# Tuning a nanobody against a MerR-type protein

The target is an HTH merR-type domain-containing protein from Polyangiaceae, possibly just one domain of it.

Target sequence: MYYAGNATKITGLSYRQLDNVVRNRLLQPSRGAAHGRGTVRGFSERDLIALRLVKELLDAGHRLSPFMHMIRYVQHGRGLPPLDQLDGKVLVSNGREAHVVDGAKMNLSGTLQTRRMLHVVDLGAAAGHVHHRIQQVARKPK

Starting nanobody, numbered sequentially along the chain: DVQLVESGGGLVQPGGSLRLSCAASESISSFNLLAWYRQGPGEQRELVAVIFSSGRTAYADSVKGRFTISRDNAKNMVYLLMSNLRPEDTAVYYCNRNSFNPWGQGTQVTVSS

In silico complex, binder last:
């Protein structure tokens, strides 16, 4: 479980960007609500990977709304591989479904219910960044 | 808004090769990804190849091993090198930033004996 200060360091989002995403209900932390009033909300590793994708999309000048199905899939989707096995994986979506595919063996057409225009994010790169930053933050003195 | 202009299409015999070009009106170095799509007669538009800002690439199964996507950030160009072309590769080809409107006019590729 990771709190807002470390979440910004790990994902590269500014504190203002992170606050905007949470306050506007674009992404909610997976942990924390169980403790009631005054509880500090925590981000799971899946949340951090989703936030890293948000960071990358915002840096590229994209609006988030076309990508929100994929962002939520990274947080909560049932078909996500183990987090240490995401290297080389991409996520594709038509706005209704999302699929994790191996970038080297990607079947972009025919994977989804429709062949309409697809959105793509580099899931492996986002996961790799997060895993690297988690290790760096864990090595810092108290 | 970024303008992307496709070119390099044409009529080619089966087994032939073409290189498609996509010229951007702005620097492409800041784009998260660029991709080629195609739309055959009576078909929906489909993703063919993608190149990420990291340089990683991915391809539709139908074109893997035959098509190569690349980019030249200094020239603001994205390319699709198509080899061993088949009649089913006949389509209008489009370049885009992950399915954003507006789409360009595309470039027609026709593979016919």
């Amino acid at each position: 479980m990771y709190y807002a200060g470390n979440a910004t360091k790990i994902t590269g989002l500014s504190y203002r960007q992170l606050d905007n995403v949470v306050r506007n209900r674009l992404l909610q932390p997976s942990r924390g609500a169980a403790h009631g009033r005054g509880t500090v909300r925590g981000f799971s590793e899946r949340d951090l990977i989703a936030l890293r994708l948000v960071k990358e999309l915002l840096d590229a000048g994209h609006r988030l709304s076309p990508f929100m199905h994929m962002i939520r899939y990274v947080q909560h989707g049932r078909g996500l591989p183990p987090l240490d096995q995401l290297d080389g994986k991409v996520l594709v979506s038509n706005g209704r479904e999302a699929h994790v595919v191996d970038g080297a063996k990607m079947n972009l057409s025919g994977t989804l219910q429709t062949r309409r225009m697809l959105h793509v994010v580099d899931l492996g790169a986002a996961a790799g960044h997060v895993h690297h930053r988690i290790q760096q933050v864990a090595r810092k003195p108290k | 808004d970024v303008q992307l202009v496709e070119s390099g299409g044409g009529l080619v015999q089966p087994g032939g090769s073409l290189r498609l070009s996509c010229a951007a009106s702005e620097s492409i170095s800041s784009f998260n990804l660029l991709a080629w799509y195609r739309q055959g007669p009576g078909e929906q538009r489909e993703l063919v190849a993608v190149i990420f800002s990291s340089g990683r690439t991915a391809y539709a199964d139908s074109v893997k091993g035959r098509f190569t996507i690349s980019r030249d950030n200094a020239k603001n160009m994205v390319y699709l090198l198509m080899s061993n072309l088949r009649p089913e590769d006949t389509a209008v080809y489009y370049c885009n930033r992950n399915s954003f409107n507006p789409w360009g006019q595309g470039t027609q590729v026709t593979v016919s004996s």

All structures and binding effects here are computational predictions, and none has been measured in a laboratory.

## 1. Alanine 58 to leucine

The predicted outcome is a gain of affinity. In the binder's CDR2, Ala58 rests against the target's Gly103 and Met106. Leucine keeps Met106 and trades Gly103 for Asn107, so its longer, greasy side chain probably fills this spot better. Elsewhere, binder Leu47 gains a backbone hydrogen bond to target Gln113 and binder Ser99 meets target Leu118, while binder Phe52 leaves target Val121. This mutant becomes the reference, the design to beat.

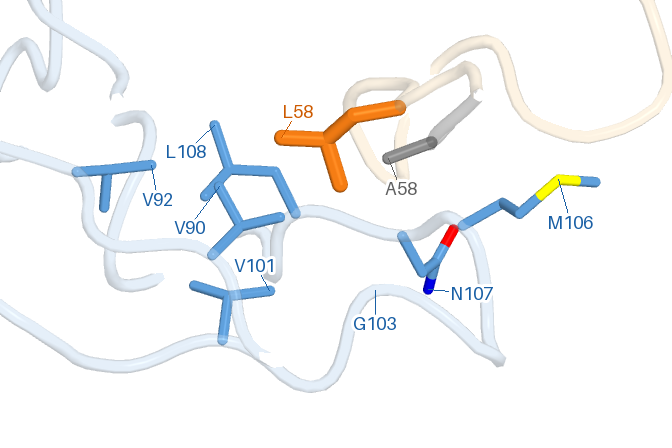
Alanine 58 to leucine, with the old side chain gray, the new one orange and target residues, including Gly103, Met106 and Asn107, blue. Dashes in these pictures mark polar contacts in a single prediction; some don't hold up in repeat predictions, and the text doesn't count them.

## 2. Arginine 56 to lysine

With this change in the reference, predicted binding weakens. Arg56 in CDR2 hydrogen-bonds to the backbone of the target's Gly88 and forms a salt bridge with its Asp122. Lysine finds no lasting partner, and the binder shifts. Positive charge alone seems insufficient, perhaps because lysine lacks arginine's reach and broad, flat tip. Arg56 stays.

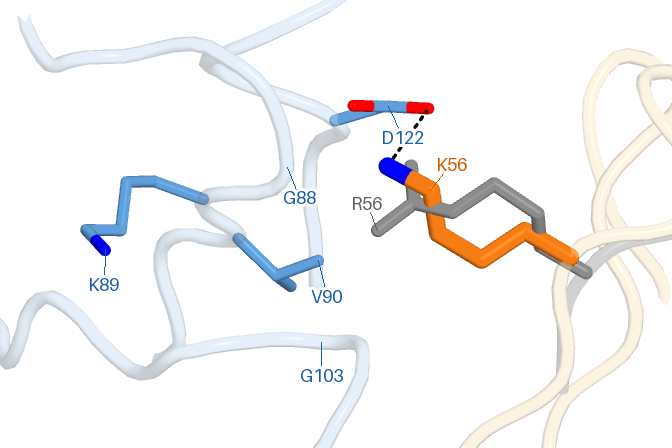
Arginine 56 to lysine, near target Gly88 and Asp122.

## 3. Asparagine 32 to glutamine, phenylalanine 100 to proline

This mutant's affinity is estimated to be far below the reference's. Asn32 in CDR1 only grazes the target's Ala60, while Phe100 in CDR3 lies against its His62. The mutant has no reliable placement, so there are no new contacts to read. Proline may distort CDR3, but the two effects cannot be separated. Both changes are dropped.

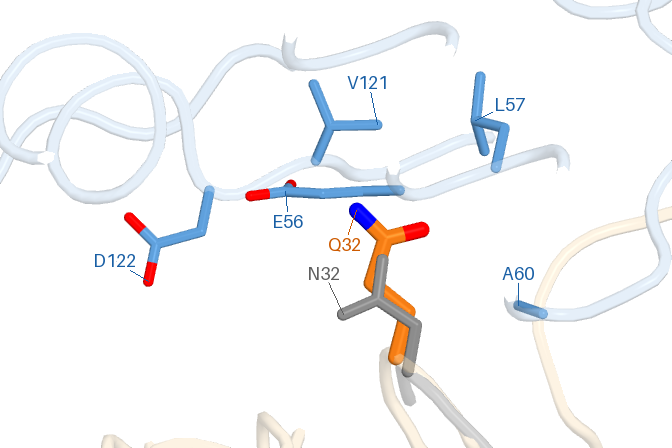
Asparagine 32 to glutamine, near target Glu56, Leu57 and Ala60.

## 4. Serine 30 to phenylalanine, serine 99 to glutamate

The prediction is a large loss of affinity. Ser30 in CDR1 just brushes the target's Ala60, whereas Ser99 in CDR3 sits against its Leu118 and hydrogen-bonds to that residue's backbone. The modelled complex becomes uncertain. Glutamate may be too long and charged to lie so close to a target strand, though the new ring could also interfere. Neither is kept.

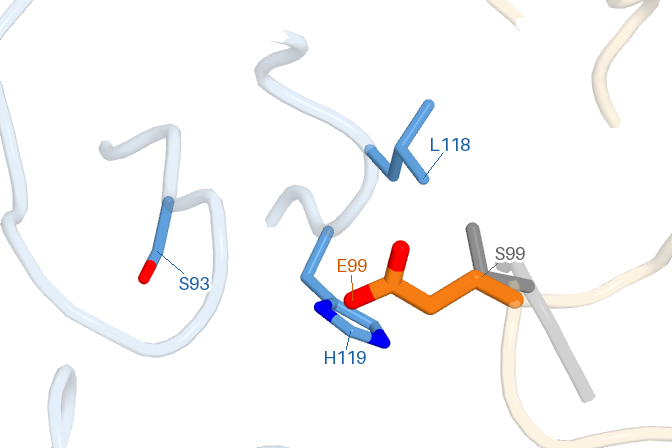
Serine 99 to glutamate, laid onto the reference's pose beside target Leu118 and His119.

## 5. Tyrosine 59 to histidine, arginine 97 to leucine

When these changes enter the reference, modelled binding is much weaker. Tyr59 in CDR2 pairs backbone to backbone with the target's Met106 and Leu108, and Arg97 in CDR3 hydrogen-bonds to the backbone of its Ala60. No convincing arrangement emerges for the mutant. Leucine has no side-chain hydrogen bond donor and histidine might disturb the pairing, so either could be responsible. The reference stands.

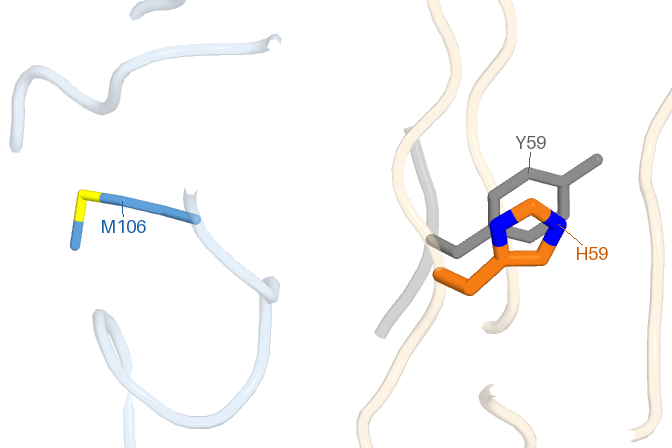
Tyrosine 59 to histidine, beside target Met106.

## 6. Arginine 56 to valine, tyrosine 59 to phenylalanine

The estimated affinity is far lower than the reference's. Valine touches the target's Gly103 but gives up arginine's bonds to Gly88 and Asp122. Phe59 only skims the target's Met106 to Leu108 stretch and loses the backbone pairing, which a missing hydroxyl does not directly explain. A new hydrogen bond from binder Ser54 to target Asp122 apparently cannot compensate, and the pair is discarded.

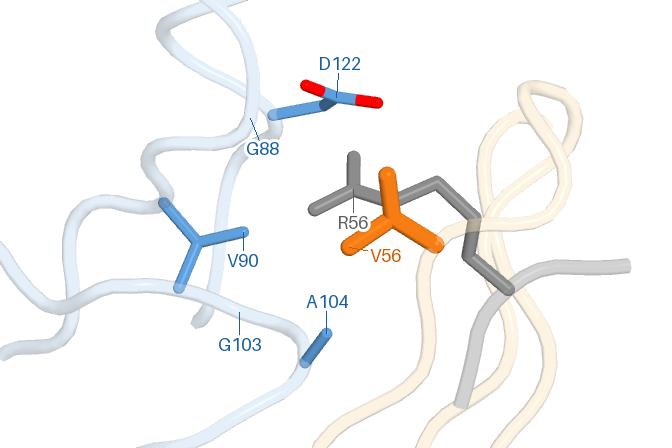
Arginine 56 to valine, near target Gly88, Gly103 and Asp122.

## 7. Asparagine 98 to glutamine

A large drop in affinity is predicted. Asn98 in CDR3 nestles among the target's Phe67, His119 and Val120 and hydrogen-bonds to the Val120 backbone. Glutamine carries the same amide one carbon farther out, yet the binder can no longer be placed with confidence. That suggests a snug site where the amide's position matters. Asn98 remains.

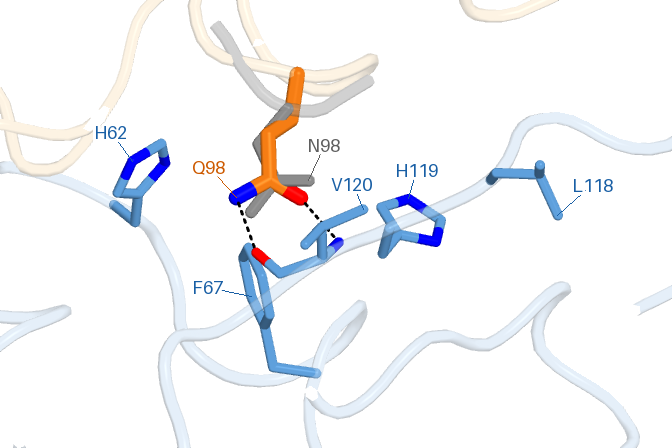
Asparagine 98 to glutamine, among target Phe67, His119 and Val120.

## 8. Asparagine 32 to tyrosine, phenylalanine 100 to serine

Introducing this pair improves predicted binding. Where Asn32 hardly reaches the target, tyrosine lies against its Glu56 and Val121 and hydrogen-bonds to its Asp122 backbone. A ring tipped with a hydroxyl seems well suited to bridging this helix and strand. Ser100 replaces phenylalanine's packing against target His62 with a hydrogen bond. The binder's Asn98 loses some packing, and its Leu58 meets target Leu108. The credit cannot be divided here, and both changes join the reference.

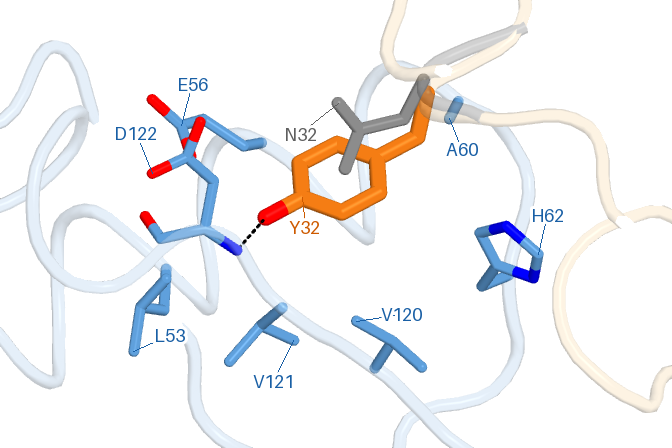
Asparagine 32 to tyrosine, near target Glu56, Val121 and Asp122.

## 9. Leucine 58 to alanine, serine 99 to isoleucine

This mutant's computed affinity falls far short of the reference's. Ala58 returns to the target's Gly103 and Met106, giving up Leu108. Ser99 hugs target Leu118 and His119, with a backbone hydrogen bond to the latter, but isoleucine only grazes Pro66, Phe67 and Met117. Binder Ser100 also loses its bond to target His62. Undoing the helpful leucine probably costs something, and a branched residue may push CDR3 off the strand. Both are dropped.

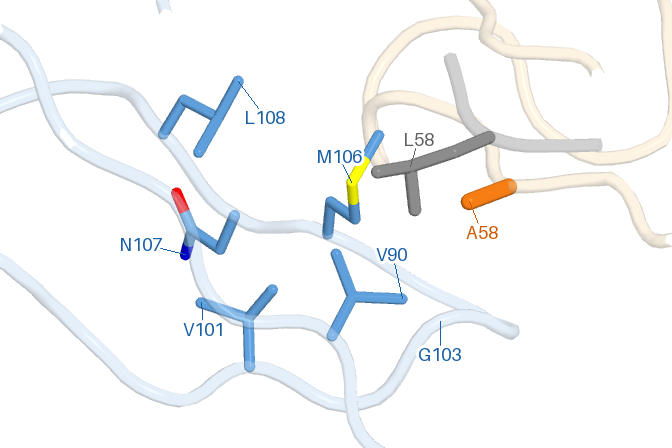
Leucine 58 to alanine, near target Gly103, Met106 and Leu108.

## 10. Leucine 33 to tryptophan, tyrosine 59 to glutamate

The predicted result is a steep loss of affinity. Tryptophan in CDR1 keeps leucine's contact with the target's Val120 and adds a hydrogen bond to its backbone. Position 59, only lightly engaged in this reference, retains just a faint touch on target Met106. Meanwhile, binder Tyr37 and Ser99 both lose hold of target Leu118. The bulky ring may pry the binder from that strand, although glutamate could contribute. Neither is carried forward.

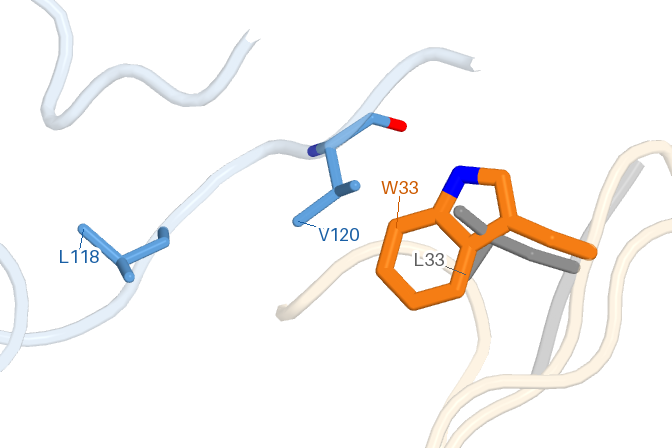
Leucine 33 to tryptophan, beside target Leu118 and Val120.

## 11. Asparagine 101 to alanine

With this change, modelled binding is essentially unchanged. Neither side chain at this CDR3 position makes a lasting contact with the target, which probably explains the indifference. The reference keeps Asn101.

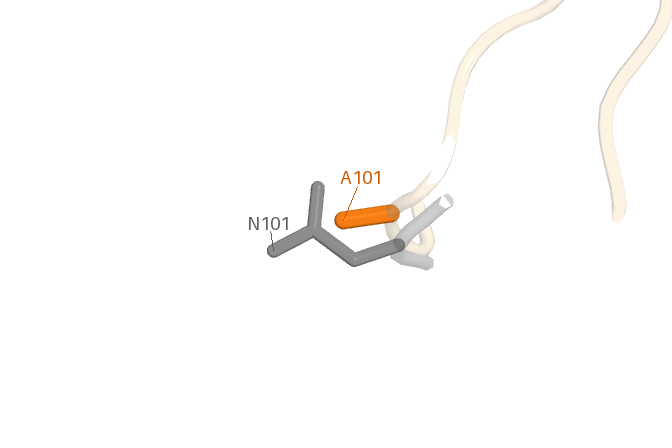
Asparagine 101 to alanine, with no target residue close enough to draw.

## 12. Asparagine 98 to aspartate

Affinity is estimated to be far lower than the reference's. Aspartate stays against the target's Phe67 but swaps the hydrogen bond to the Val120 backbone for one to His62, which binder Ser100 no longer bonds. Aspartate has asparagine's shape but is charged and lacks its hydrogen bond donor. Together with the glutamine result, this suggests that the site needs both the right length and a neutral amide. Asn98 stays.

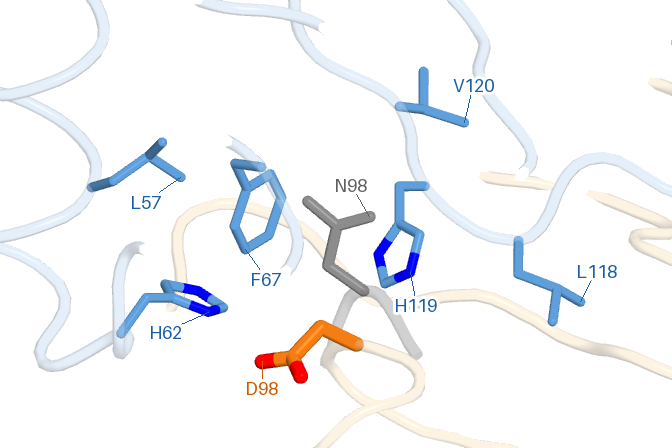
Asparagine 98 to aspartate, near target His62, Phe67 and Val120.

## 13. Phenylalanine 52 to leucine, serine 53 to arginine

The prediction is a gain of affinity. Phe52 in CDR2 covers the target's Val90, Val120, Val121 and Asp122, while leucine keeps only Asp122. Ser53 has no regular partner, and arginine merely brushes target Ala60. The binder's Arg56 even loses its salt bridge to target Asp122, so that bond appears dispensable. The contacts do not explain the gain, and neither change is tested alone. Both enter the reference.

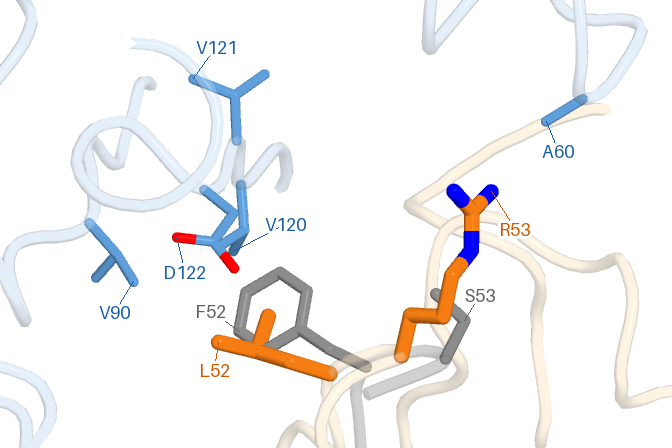
Phenylalanine 52 to leucine and serine 53 to arginine, near target Ala60, Val90 and Asp122.

## 14. Tyrosine 32 to serine

When serine goes into the reference, predicted binding weakens. Tyr32 now lies against the target's Glu56, Leu57 and Val121 while bonding to its Asp122 backbone. Serine keeps none of this, presumably because its hydroxyl cannot reach. This single change supports a contribution from the tyrosine itself, which is retained.

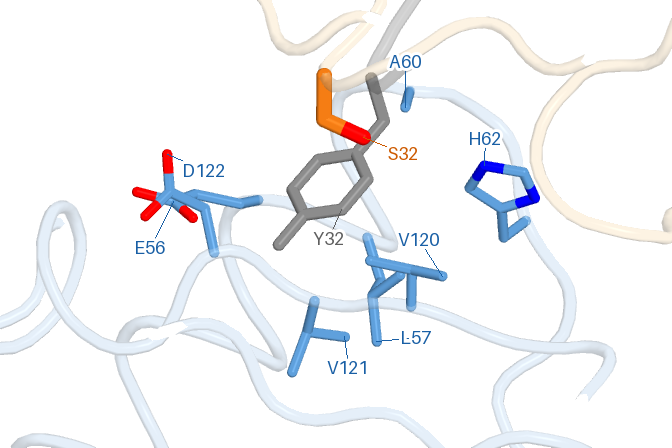
Tyrosine 32 to serine, near target Glu56, Leu57, Val121 and Asp122.

## 15. Tyrosine 32 to asparagine, arginine 56 to lysine

This mutant's estimated affinity is far below the reference's. Asparagine loses tyrosine's hydrogen bond and only skims the target's Glu56, Leu57 and Ala60. Lysine loosens arginine's contact with target Gly88. In the binder's framework, Glu43 gains a salt bridge to target Arg115, but Gln44 and Asp61 lose hydrogen bonds to target Arg116 and Leu108. Both changes plausibly hurt, and both are discarded.

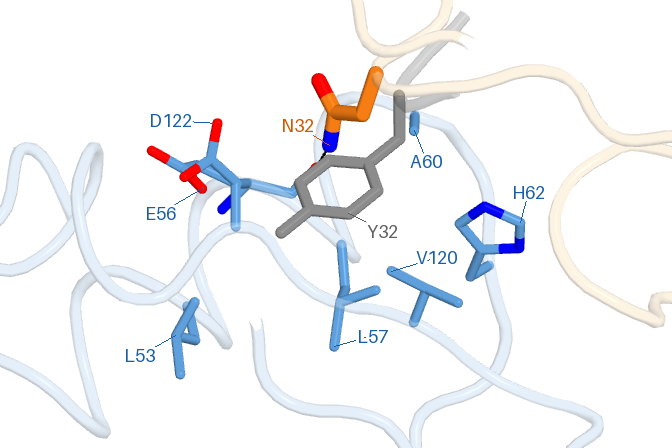
Tyrosine 32 to asparagine, near target Glu56, Leu57 and Ala60.

## 16. Tyrosine 32 to arginine, leucine 58 to alanine

A large loss of affinity is predicted. The changes remove the ring bridging the target's helix and strand, along with the leucine against its Met106 and Asn107. Arginine might seem a good match for target Glu56 and Asp122, but no dependable binding arrangement is found. Weakening two separate patches may be too much. The reference is unchanged.

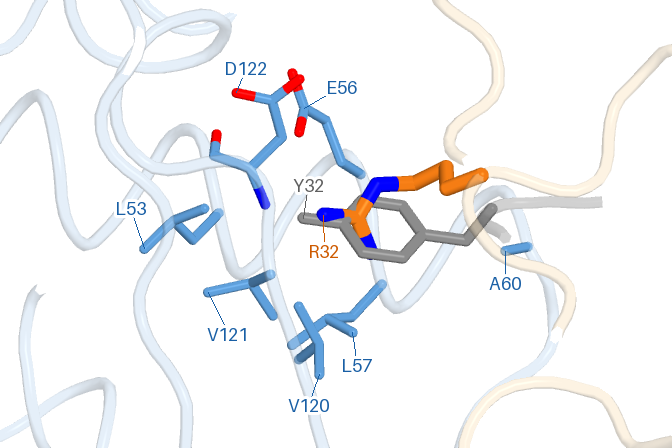
Tyrosine 32 to arginine, near target Glu56, Val121 and Asp122.

## 17. Tyrosine 32 to glutamine, leucine 52 to glutamine

With both glutamines in place, computed binding is much weaker. The binder shifts, and Gln32 meets the target's Asp122 and Ala125, away from tyrosine's site on the helix. Gln52 keeps target Asp122, reaches Val90 and hydrogen-bonds to Asp122 and the Gly88 backbone. However, binder Tyr37, Gln44 and Tyr59 lose contacts with target Leu118, Arg116 and Leu108, respectively. The new polar bonds seem a poor trade for the old fit, and neither change is kept.

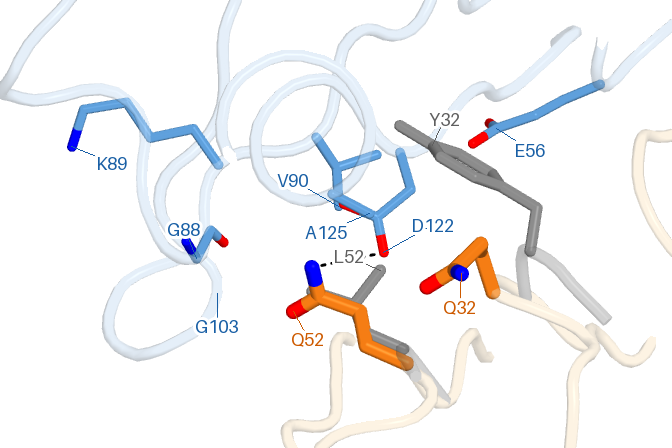
Tyrosine 32 and leucine 52 to glutamine, with the old binder laid onto the new pose near target Gly88, Asp122 and Ala125.

## 18. Tyrosine 32 to methionine, serine 99 to aspartate

The affinity estimate is far lower than the reference's. Methionine keeps the target's Glu56 and Leu57 but loses Val121 and the bond to Asp122. Aspartate stays against target Leu118 and His119, still hydrogen-bonding to the latter, while binder Asp61 loses its backbone pairing with target Leu108. The incomplete bridge or the cost of burying a charge could be responsible. Both changes are dropped.

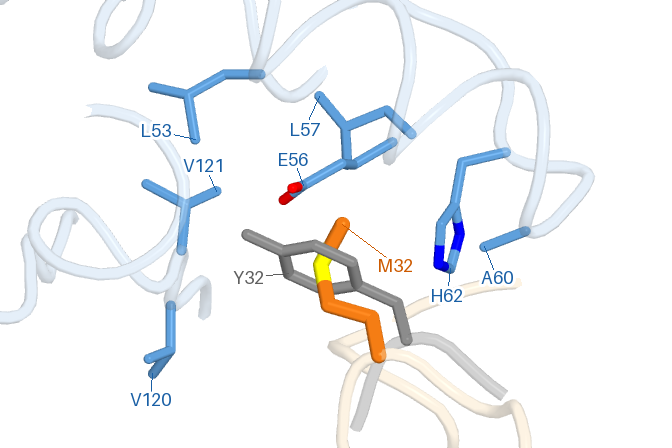
Tyrosine 32 to methionine, near target Glu56, Leu57 and Val121.

## What this target wants

The best design is mutant 13, which carries Tyr32, Leu52, Arg53, Leu58 and Ser100. It is predicted to bind far better than the starting nanobody, with a confidently modelled interface.

Final sequence: DVQLVESGGGLVQPGGSLRLSCAASESISSFYLLAWYRQGPGEQRELVAVILRSGRTLYADSVKGRFTISRDNAKNMVYLLMSNLRPEDTAVYYCNRNSSNPWGQGTQVTVSS

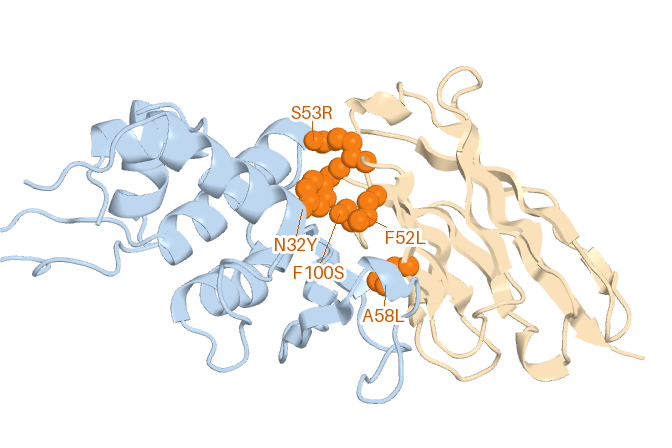
The final complex, with the target pale blue, the binder pale orange and the changed side chains as orange spheres.

The predictions favor a close fit along the target's strand from Leu118 to Asp122, held by binder Tyr32, Leu33, Tyr37, Asn98 and Ser99. Position 98 needs asparagine's short, neutral amide. Position 32 does best with tyrosine, whose ring and hydroxyl can link that strand to the helix bearing target Glu56 and Leu57. Small Ser99 and medium-sized Leu33 look worth keeping, though their replacements are only tested in pairs.

Around the target's Met106 to Leu108 loop, the models prefer hydrophobic leucine to alanine at binder position 58, with Tyr59 and Asp61 pairing through their backbones. Binder Arg56 fares better than lysine beside target Gly88, and binder Arg97 and Ser100 supply hydrogen bonds at target Ala60 and His62. Leu52 and Arg53 are favored together for unclear reasons, while position 101 tolerates alanine.

The predictions argue against lengthening or charging residue 98, replacing Tyr32, and crowding or charging residue 99. They also give little reason to chase a new hydrogen bond or salt bridge if it loosens the existing fit against the target's strand and loop.